Q: What is the target, and where does the binder sit on it?

A: It is a WYL domain-containing protein from Brevibacillus, possibly just one domain of it. The binder, an antibody Fv, covers a patch of strands and adjoining loops. Structures and outcomes alike come from computation, not from laboratory measurement.

Q: Here is the target sequence: MRSELERYCQRQQTVELIYLSRSGETTKRAVKIIAVNGDRIKAYCYTRRAYRVFCLANILAVAPRDDQAAGM

And here is the starting binder: VH: EVQLQQSGPDLVKPGASVKISCKTSGYSFDMESMHWVKQSHGKSLEWIGGIEPYFKILSYNQKFKDKATMTVDKSSSTGYMELRSLTSEDSAVYYCTRGQDEEEESGGIAYWGQGTLVTVSS VL: DIQMTQTTSSLSASLGDRVTITCSASQGIKEYLNWYQQKPDGTVKLLIYYTEPDHSGVPSRFSGSGSGTDYSLTISNLEPEDIATYYCQQSNEYQETFGGGTKLEIK

The predicted pose of the binder on its target:
């Protein structure tokens, strides 16, 4: 997972995260990762239209996504 | 120490424009989005928009899309917001802001400029 | 948009009191609720994020609670420096929205 996220970060690739939120719900998040630091990532979240921090352990899946589909 | 230092208060005429600056220090300017917030006279806070300098992403509250233009100058670590076609309804305090470091998806606004009072004379 | 309501716009209390400020959302916000303190000089500070966790540098007398649509900020042992207006904010959905504020005055 970490290595994959680092590659997406380096390529500036928009991805879709399946994320276990703090409320315990599984959510989809379209993001562009700016940094992978320790046990967390910092990403621009198209759903929130803001930067958010995601806990690596709560990222259940990641897949590449078309930038034009990411909330444009 | 993270700091957001805004330009001083402005008294402007109706129909004019104003450009508010927000000079930042204590963090990598490219690593954070800058958001602007309006507070009308003793009223609540409204999100105007945000600008992301790394990916060059702009987001505007639809209410402010025709009123505000946000820009950045990376070399001086400074953000700007221009308000145009000013009316008395634009008289407010305007804040530049930055989100929290390293907190899971909280959306908390941890860093605030001191605010810039804009007064539109009648 | 999610509407945030603080029904108490102004509240007076004595030094040392326990004060509770409430905030309700027009729909569930999954504990994505933040609290801000705005001092009379206009300075704004994040107090509480995600309903409960203390933000760094915030006195322990500030605490948050709530779930679903109903949230609160509690100030135990009120001090003179707590004269301010307190705003809630939801960060569950775009656009993030603020409550109308509760002005706290000390008798």
């Amino acid at each position: 997972m970490r290595s994959e996220l680092e590659r997406y970060c380096q390529r500036q690739q928009t991805v879709e995260l399946i994320y276990l939120s703090r409320s315990g719900e599984t959510t989809k998040r379209a993001v562009k990762i700016i940094a992978v630091n320790g046990d967390r990532i910092k990403a621009y979240c198209y759903t929130r239209r803001a930067y958010r921090v995601f806990c690596l352990a709560n990222i259940l899946a990641v897949a590449p996504r078309d930038d034009q589909a990411a909330g444009m | 120490e993270v700091q957001l230092q805004q330009s001083g208060p402005d008294l402007v005429k109706p129909g004019a424009s104003v450009k508010i600056s927000c000079k930042t220090s204590g963090y990598s300017f490219d690593m954070e989005s800058m958001h602007w917030v309006k507070q009308s006279h003793g009223k609540s806070l409204e999100w105007i928009g945000g600008i992301e300098p790394y990916f060059k992403i702009l987001s505007y509250n639809q209410k402010f899309k025709d009123k505000a233009t946000m820009t950045v100058d990376k070399s001086s670590s400074t953000g700007y917001m221009e308000l145009r076609s000013l009316t008395s309804e634009d008289s407010a305090v305007y804040y530049c802001t930055r989100g929290q470091d390293e907190e899971e998806e909280s959306g908390g606004i941890a860093y605030w400029g001191q605010g810039t009072l804009v007064t539109v004379s009648s | 948009d999610i509407q945030m309501t603080q029904t108490t716009s102004s509240l007076s209390a004595s030094l040392g009191d326990r004060v509770t400020i409430t905030c309700s959302a027009s729909q569930g916000i999954k504990e994505y609720l933040n609290w801000y303190q705005q001092k009379p000089d206009g300075t704004v500070k994040l107090l509480i994020y995600y309903t409960e966790p203390d933000h760094s540098g915030v006195p322990s007398r500030f605490s948050g609670s709530g779930s679903g649509t109903d949230y609160s900020l509690t100030i135990s042992n009120l001090e003179p420096e707590d004269i301010a207006t307190y705003y809630c904010q939801q960060s569950n959905e775009y656009q993030e929205t603020f409550g109308g504020g509760t002005k706290l005055e000390i008798k």

With each chain numbered sequentially, and binder residues marked VH or VL, how do the two meet?

A: VH M31, Y54 and F55 gather around target I34. VH E32 forms a salt bridge with target K42, VH E105 with target R29 and R48, and VL E96 with target R52.

Q: What happens with VH S33→A and E102→T, plus VL N92→R and E96→Y?

A: The modelled interaction gets weaker. The two VH residues only grazed the target, but in CDR-L3, VL N92 made a backbone hydrogen bond to target R48 and VL E96 paired with target R52. Tyrosine cannot keep that salt bridge, which may matter, though the variant has no reliable pose to inspect.

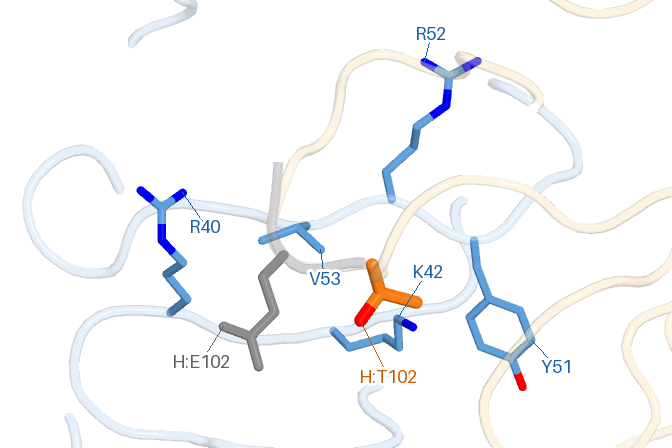
VH E102→T, laid onto the earlier pose near target R40 and V53, with the old side chain gray, the new one orange and target residues blue. Only one of the repeated predictions is pictured each time, with dashes for its possible hydrogen bonds; the description keeps to bonds found in a majority of the models.

Q: How about VH D30→Y, S33→Y, F55→L and S106→E?

A: This variant is less likely to bind, by the model. VH F55, in CDR-H2, lay against target Q12, K32 and I34, while the other three made glancing contacts. Leucine may cover that patch less well, but the new placement is uncertain and the four edits cannot be separated.

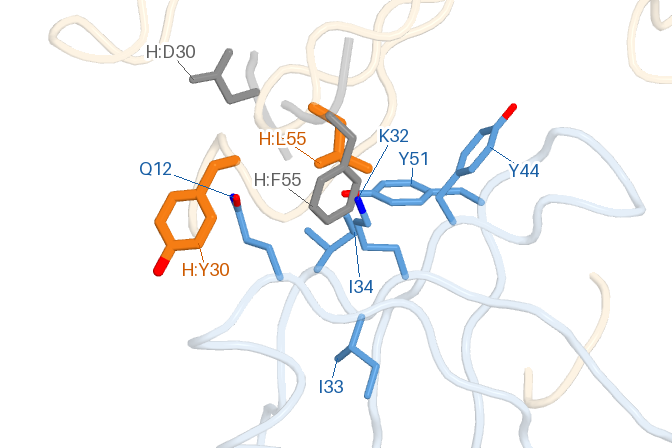
VH F55→L and D30→Y beside target Q12, K32 and I34.

Q: And VH D30→P, S33→R and F55→M with VL Y50→M?

A: They weaken the modelled interaction. Two aromatic rings go: VH F55 from the target I34 patch, and VL Y50 from target R22. Flexible methionines may be poor substitutes for flat rings, although no dependable pose emerges to confirm it.

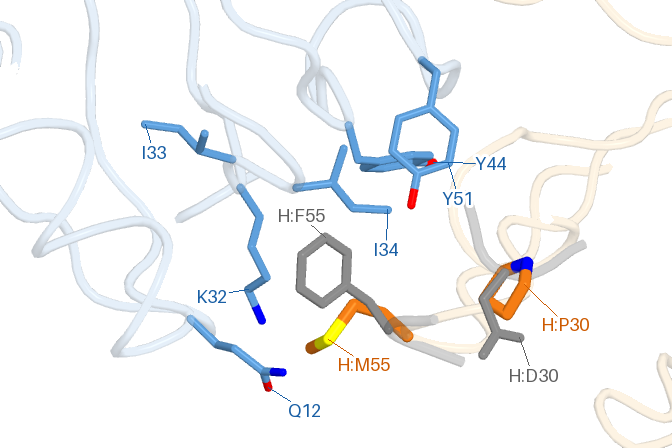
VH F55→M and D30→P, overlaid on the earlier pose by target Q12, K32 and I34.

Q: What does VH E32→Y do alone?

A: Binding becomes less likely, by the model. This CDR-H1 glutamate formed a salt bridge with target K42. Where the tyrosine would sit is unclear, but it is neutral, so the lost charge pair is a plausible cause.

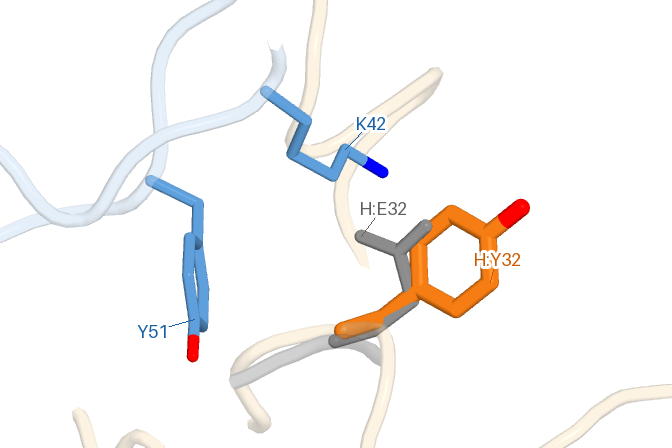
VH E32→Y, set on the earlier pose with target K42 and Y51.

Q: What of VH F55→P, S59→D and E104→R with VL K30→M?

A: The modelled interaction is weaker. The edits remove the VH F55 ring and the salt bridge from VL K30 to target E25, and put a positive charge in CDR-H3, which faces an arginine-rich surface. Any of these could contribute, and the new contacts are unresolved.

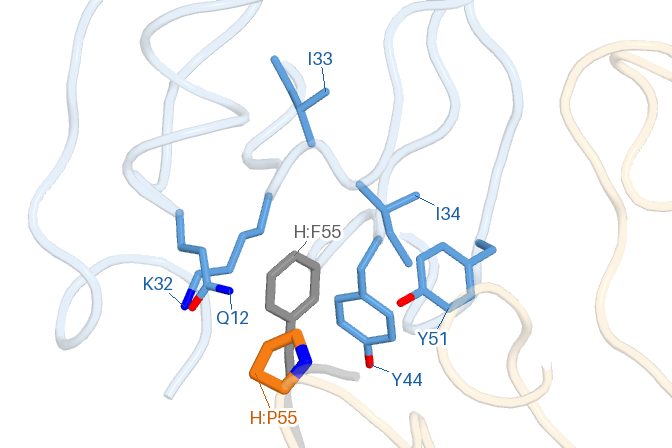
VH F55→P, superimposed on the earlier pose near target Q12, K32 and I34.

Q: How does VH E103→L fare?

A: The modelled interaction is about the same, so the start remains the running best. The CDR-H3 glutamate only brushed target V53, and leucine finds no lasting contact. The charge here seems dispensable, and a hydrophobic replacement adds nothing evident.

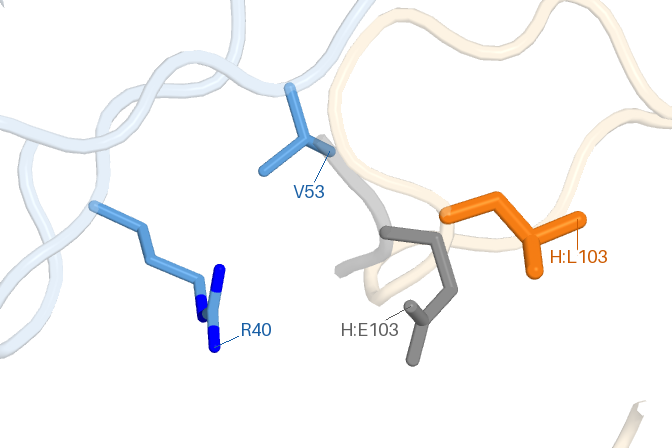
VH E103→L with target R40 and V53.

Q: And VH F55→G?

A: By the model, this variant is less likely to bind. Glycine removes the whole side chain that rested on target Q12, K32 and I34, and no clear pose remains. Because the edit stands alone, it suggests that the ring's packing matters, though glycine may also loosen CDR-H2.

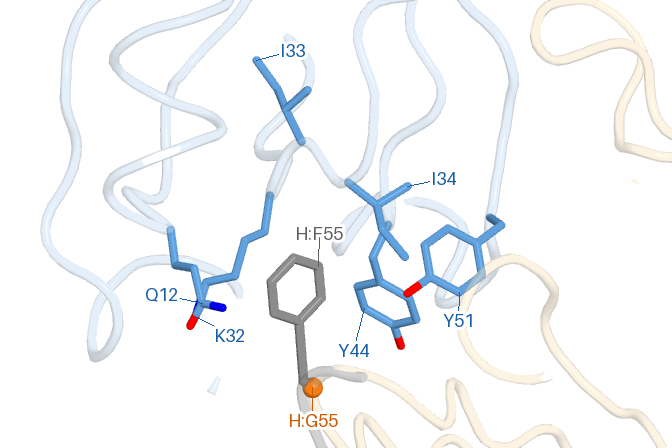
VH F55→G, placed on the earlier pose beside target Q12, K32 and I34.

Q: What comes of VH F55→V, E102→D and E105→D with VL Y32→E?

A: The result is a weaker modelled interaction. VH E105 bridged to target R29 and R48, whereas VH E102 and VL Y32 were marginal contacts. Aspartate keeps the charge with less reach, and valine again removes the VH F55 ring. Without a trustworthy pose, no single edit can be blamed.

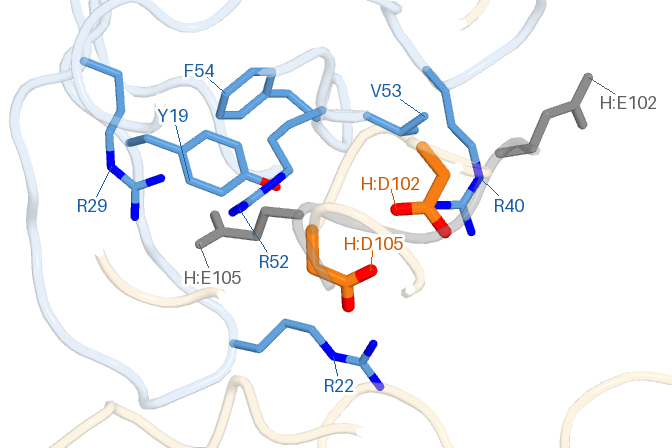
VH E105→D and E102→D, laid over the earlier pose with target Y19, R29, R40 and V53.

Q: What about VH E104→Q?

A: The modelled interaction weakens. This CDR-H3 glutamate only skimmed target V53 and C55, and the variant cannot be placed reliably, so contacts do not explain the result. Glutamine is similar in size but neutral, which points tentatively to charge.

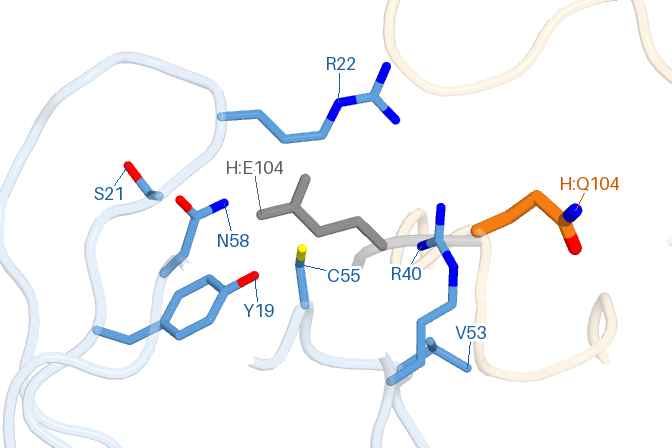
VH E104→Q, overlaid on the earlier pose among target R22, V53 and C55.

Q: And VL Y50→T?

A: The model makes binding less likely. The CDR-L2 tyrosine leaned on target R22, as aromatic rings often do with arginine. Threonine is probably too short to do the same, though its position is uncertain.

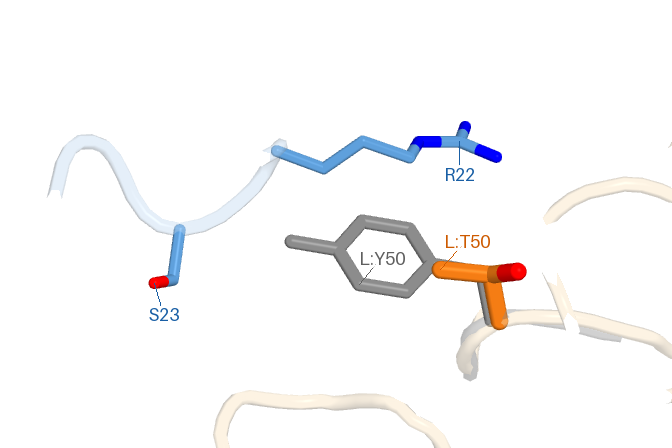
VL Y50→T, set on the earlier pose by target R22 and S23.

Q: What does VH E103→S do?

A: The modelled interaction gets stronger, and this variant becomes the running best. Where glutamate hardly met target V53, serine makes a backbone hydrogen bond to target R52. Leucine also removed the charge, without benefit, so the likelier explanation is that a small, polar residue lets CDR-H3 settle against the strand.

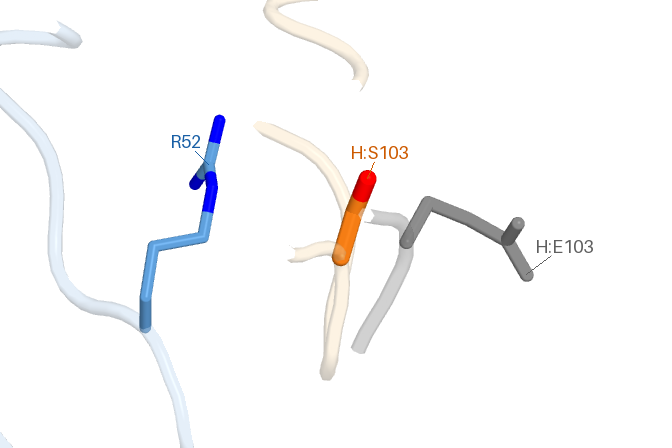
VH E103→S near target R52, with the old binder laid onto the new pose.

Q: With that serine carried forward, what about VH E104→A?

A: It is less likely to bind than the running best, by the model. The glutamate had only faint contacts with target Y19, R52 and V53, and alanine yields no settled pose. Contacts again explain little, but alanine and glutamine both lack the acid, which may suit this basic surface.

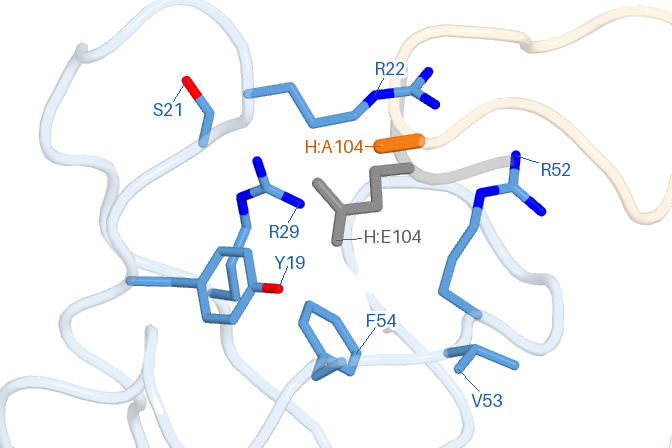
VH E104→A, superimposed on the earlier pose near target Y19, R52 and V53.

Q: How about VH M31→L, Y54→A and F55→V with VL H55→A?

A: The modelled interaction gets far weaker. All three VH residues touched target I34, with VH M31 also reaching target K42, and VH F55 spanning target Q12, K32, Y44 and Y51. VL H55 had no stable contact. The new arrangement is undetermined, but shrinking two neighbouring rings probably strips away much of the hydrophobic packing.

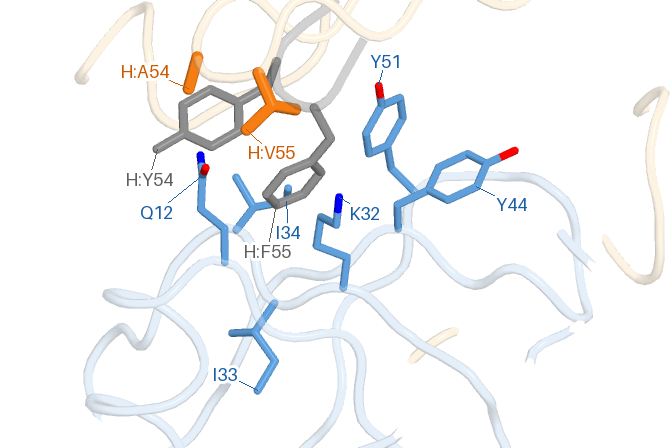
VH F55→V and Y54→A with target Q12, I34, Y44 and Y51.

Q: And VH M31→L, E52→A, D101→A and E105→D?

A: This variant is far more likely to bind, by the model, and all four edits enter the running best. VH L31 stays on target I34 but lets go of target K42. In CDR-H2, VH A52 gives up a hydrogen bond to target Y51 while still nestling against target Y44 and Y51. In CDR-H3, VH A101 meets target Y51 and R52, where aspartate had no regular partner. VH D105 forms salt bridges with both target R29 and R48, whereas the glutamate in the previous running best held only the first.

Elsewhere, VH S33 gains contact with target Y51, VH Y54 with target Q12, and the VH Y60 backbone with target R49. Replacing two acids with alanines may let target Y51 fit more snugly, but no edit is isolated.

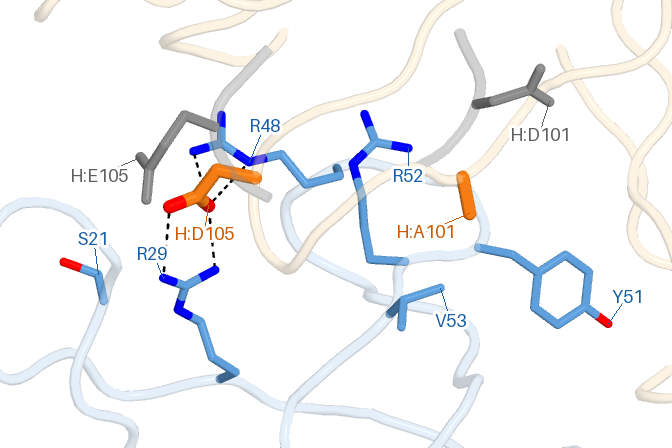
VH E105→D and D101→A among target R29, R48, Y51 and R52.

Q: What follows from VH S33→K, A52→L and Y54→W with VL S91→G?

A: A much weaker modelled interaction follows. The small VH S33 and A52 sat against target Y51, VH Y54 covered target Q12 and I34, and VL S91 made a backbone hydrogen bond to target R48. Three larger side chains may crowd a close fit, though there is no convincing pose to check.

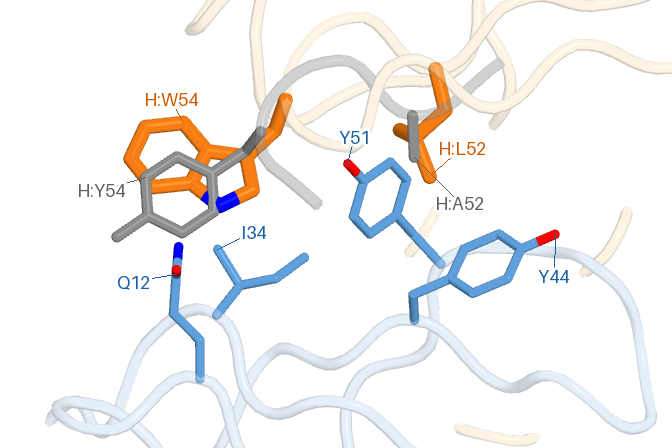
VH Y54→W and A52→L beside target Q12, I34, Y44 and Y51.

Q: What about VH L31→Y and S59→Y with VL Y32→R and N92→S?

A: Binding is about as likely, by the model, and the running best is unchanged. VH Y31 still touches target I34, and VL S92 keeps the backbone bond to target R48. VH Y59 lies on target Y44 and R49 but lacks serine's hydrogen bond to the latter. VL R32 puts a positive charge near target R48, which tyrosine merely grazed. VH W47 and Y60 also lose target R49, and VH A101 loses target Y51. The new packing may offset these costs.

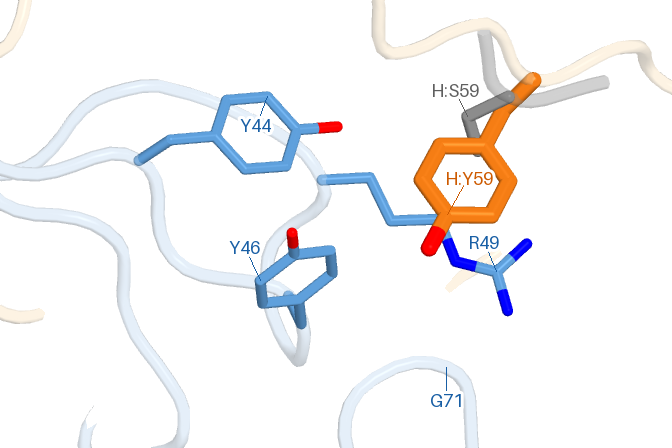
VH S59→Y with target Y44, Y46 and R49.

Q: And VH S33→R alone?

A: The modelled interaction becomes far weaker. The CDR-H1 serine rested on target Y51. Arginine touches target A50 and Y51 and hydrogen-bonds to the target R49 backbone, while VH L31 gains a backbone bond to target K42 and VL Y32 meets target R48. However, VH W47 and S59 both lose their hold on target R49. The long, positive side chain probably disturbs that arginine's seat, at a cost the new contacts do not repay.

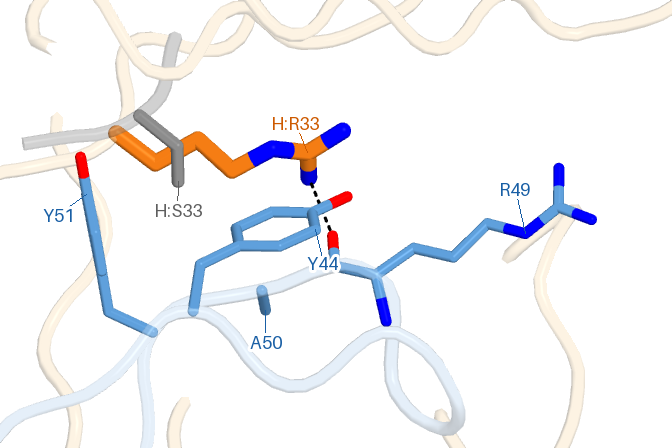
VH S33→R near target R49, A50 and Y51.

Q: Which design is best overall?

A: It is the one carrying VH M31→L, E52→A, D101→A, E103→S and E105→D, with VL unchanged. By the model it is far more likely to bind than the start, and its interface is predicted with confidence.

Its sequence is: VH: EVQLQQSGPDLVKPGASVKISCKTSGYSFDLESMHWVKQSHGKSLEWIGGIAPYFKILSYNQKFKDKATMTVDKSSSTGYMELRSLTSEDSAVYYCTRGQAESEDSGGIAYWGQGTLVTVSS VL: DIQMTQTTSSLSASLGDRVTITCSASQGIKEYLNWYQQKPDGTVKLLIYYTEPDHSGVPSRFSGSGSGTDYSLTISNLEPEDIATYYCQQSNEYQETFGGGTKLEIK

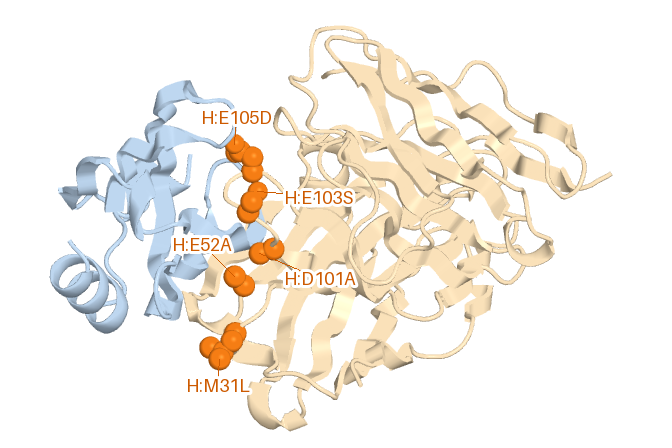
The whole final complex, with the target pale blue, the binder pale orange and side chains that differ from the start as orange spheres.

Q: So what does this target want from a binder?

A: The predictions favor hydrophobic cover over target I34, from VH L31, Y54 and F55, and small residues around target Y51, at VH 33, 52 and 101. They favor acids facing the basic residues: VH E32 for target K42, and VH D105 for target R29 and R48. In CDR-H3 they prefer serine at VH 103 and glutamate at VH 104, whose backbones both pair with target V53 in the final model. VL Y50 supplies a ring for target R22, while VH W47, VH S59 and VL Y94 hold target R49.

The predictions argue against removing the rings at VH 55 or VL 50, neutralizing VH 32 or 104, or placing arginine at VH 33. Although the site is rich in positive charge, they favor acids only at selected positions, with small, uncharged side chains around target Y51.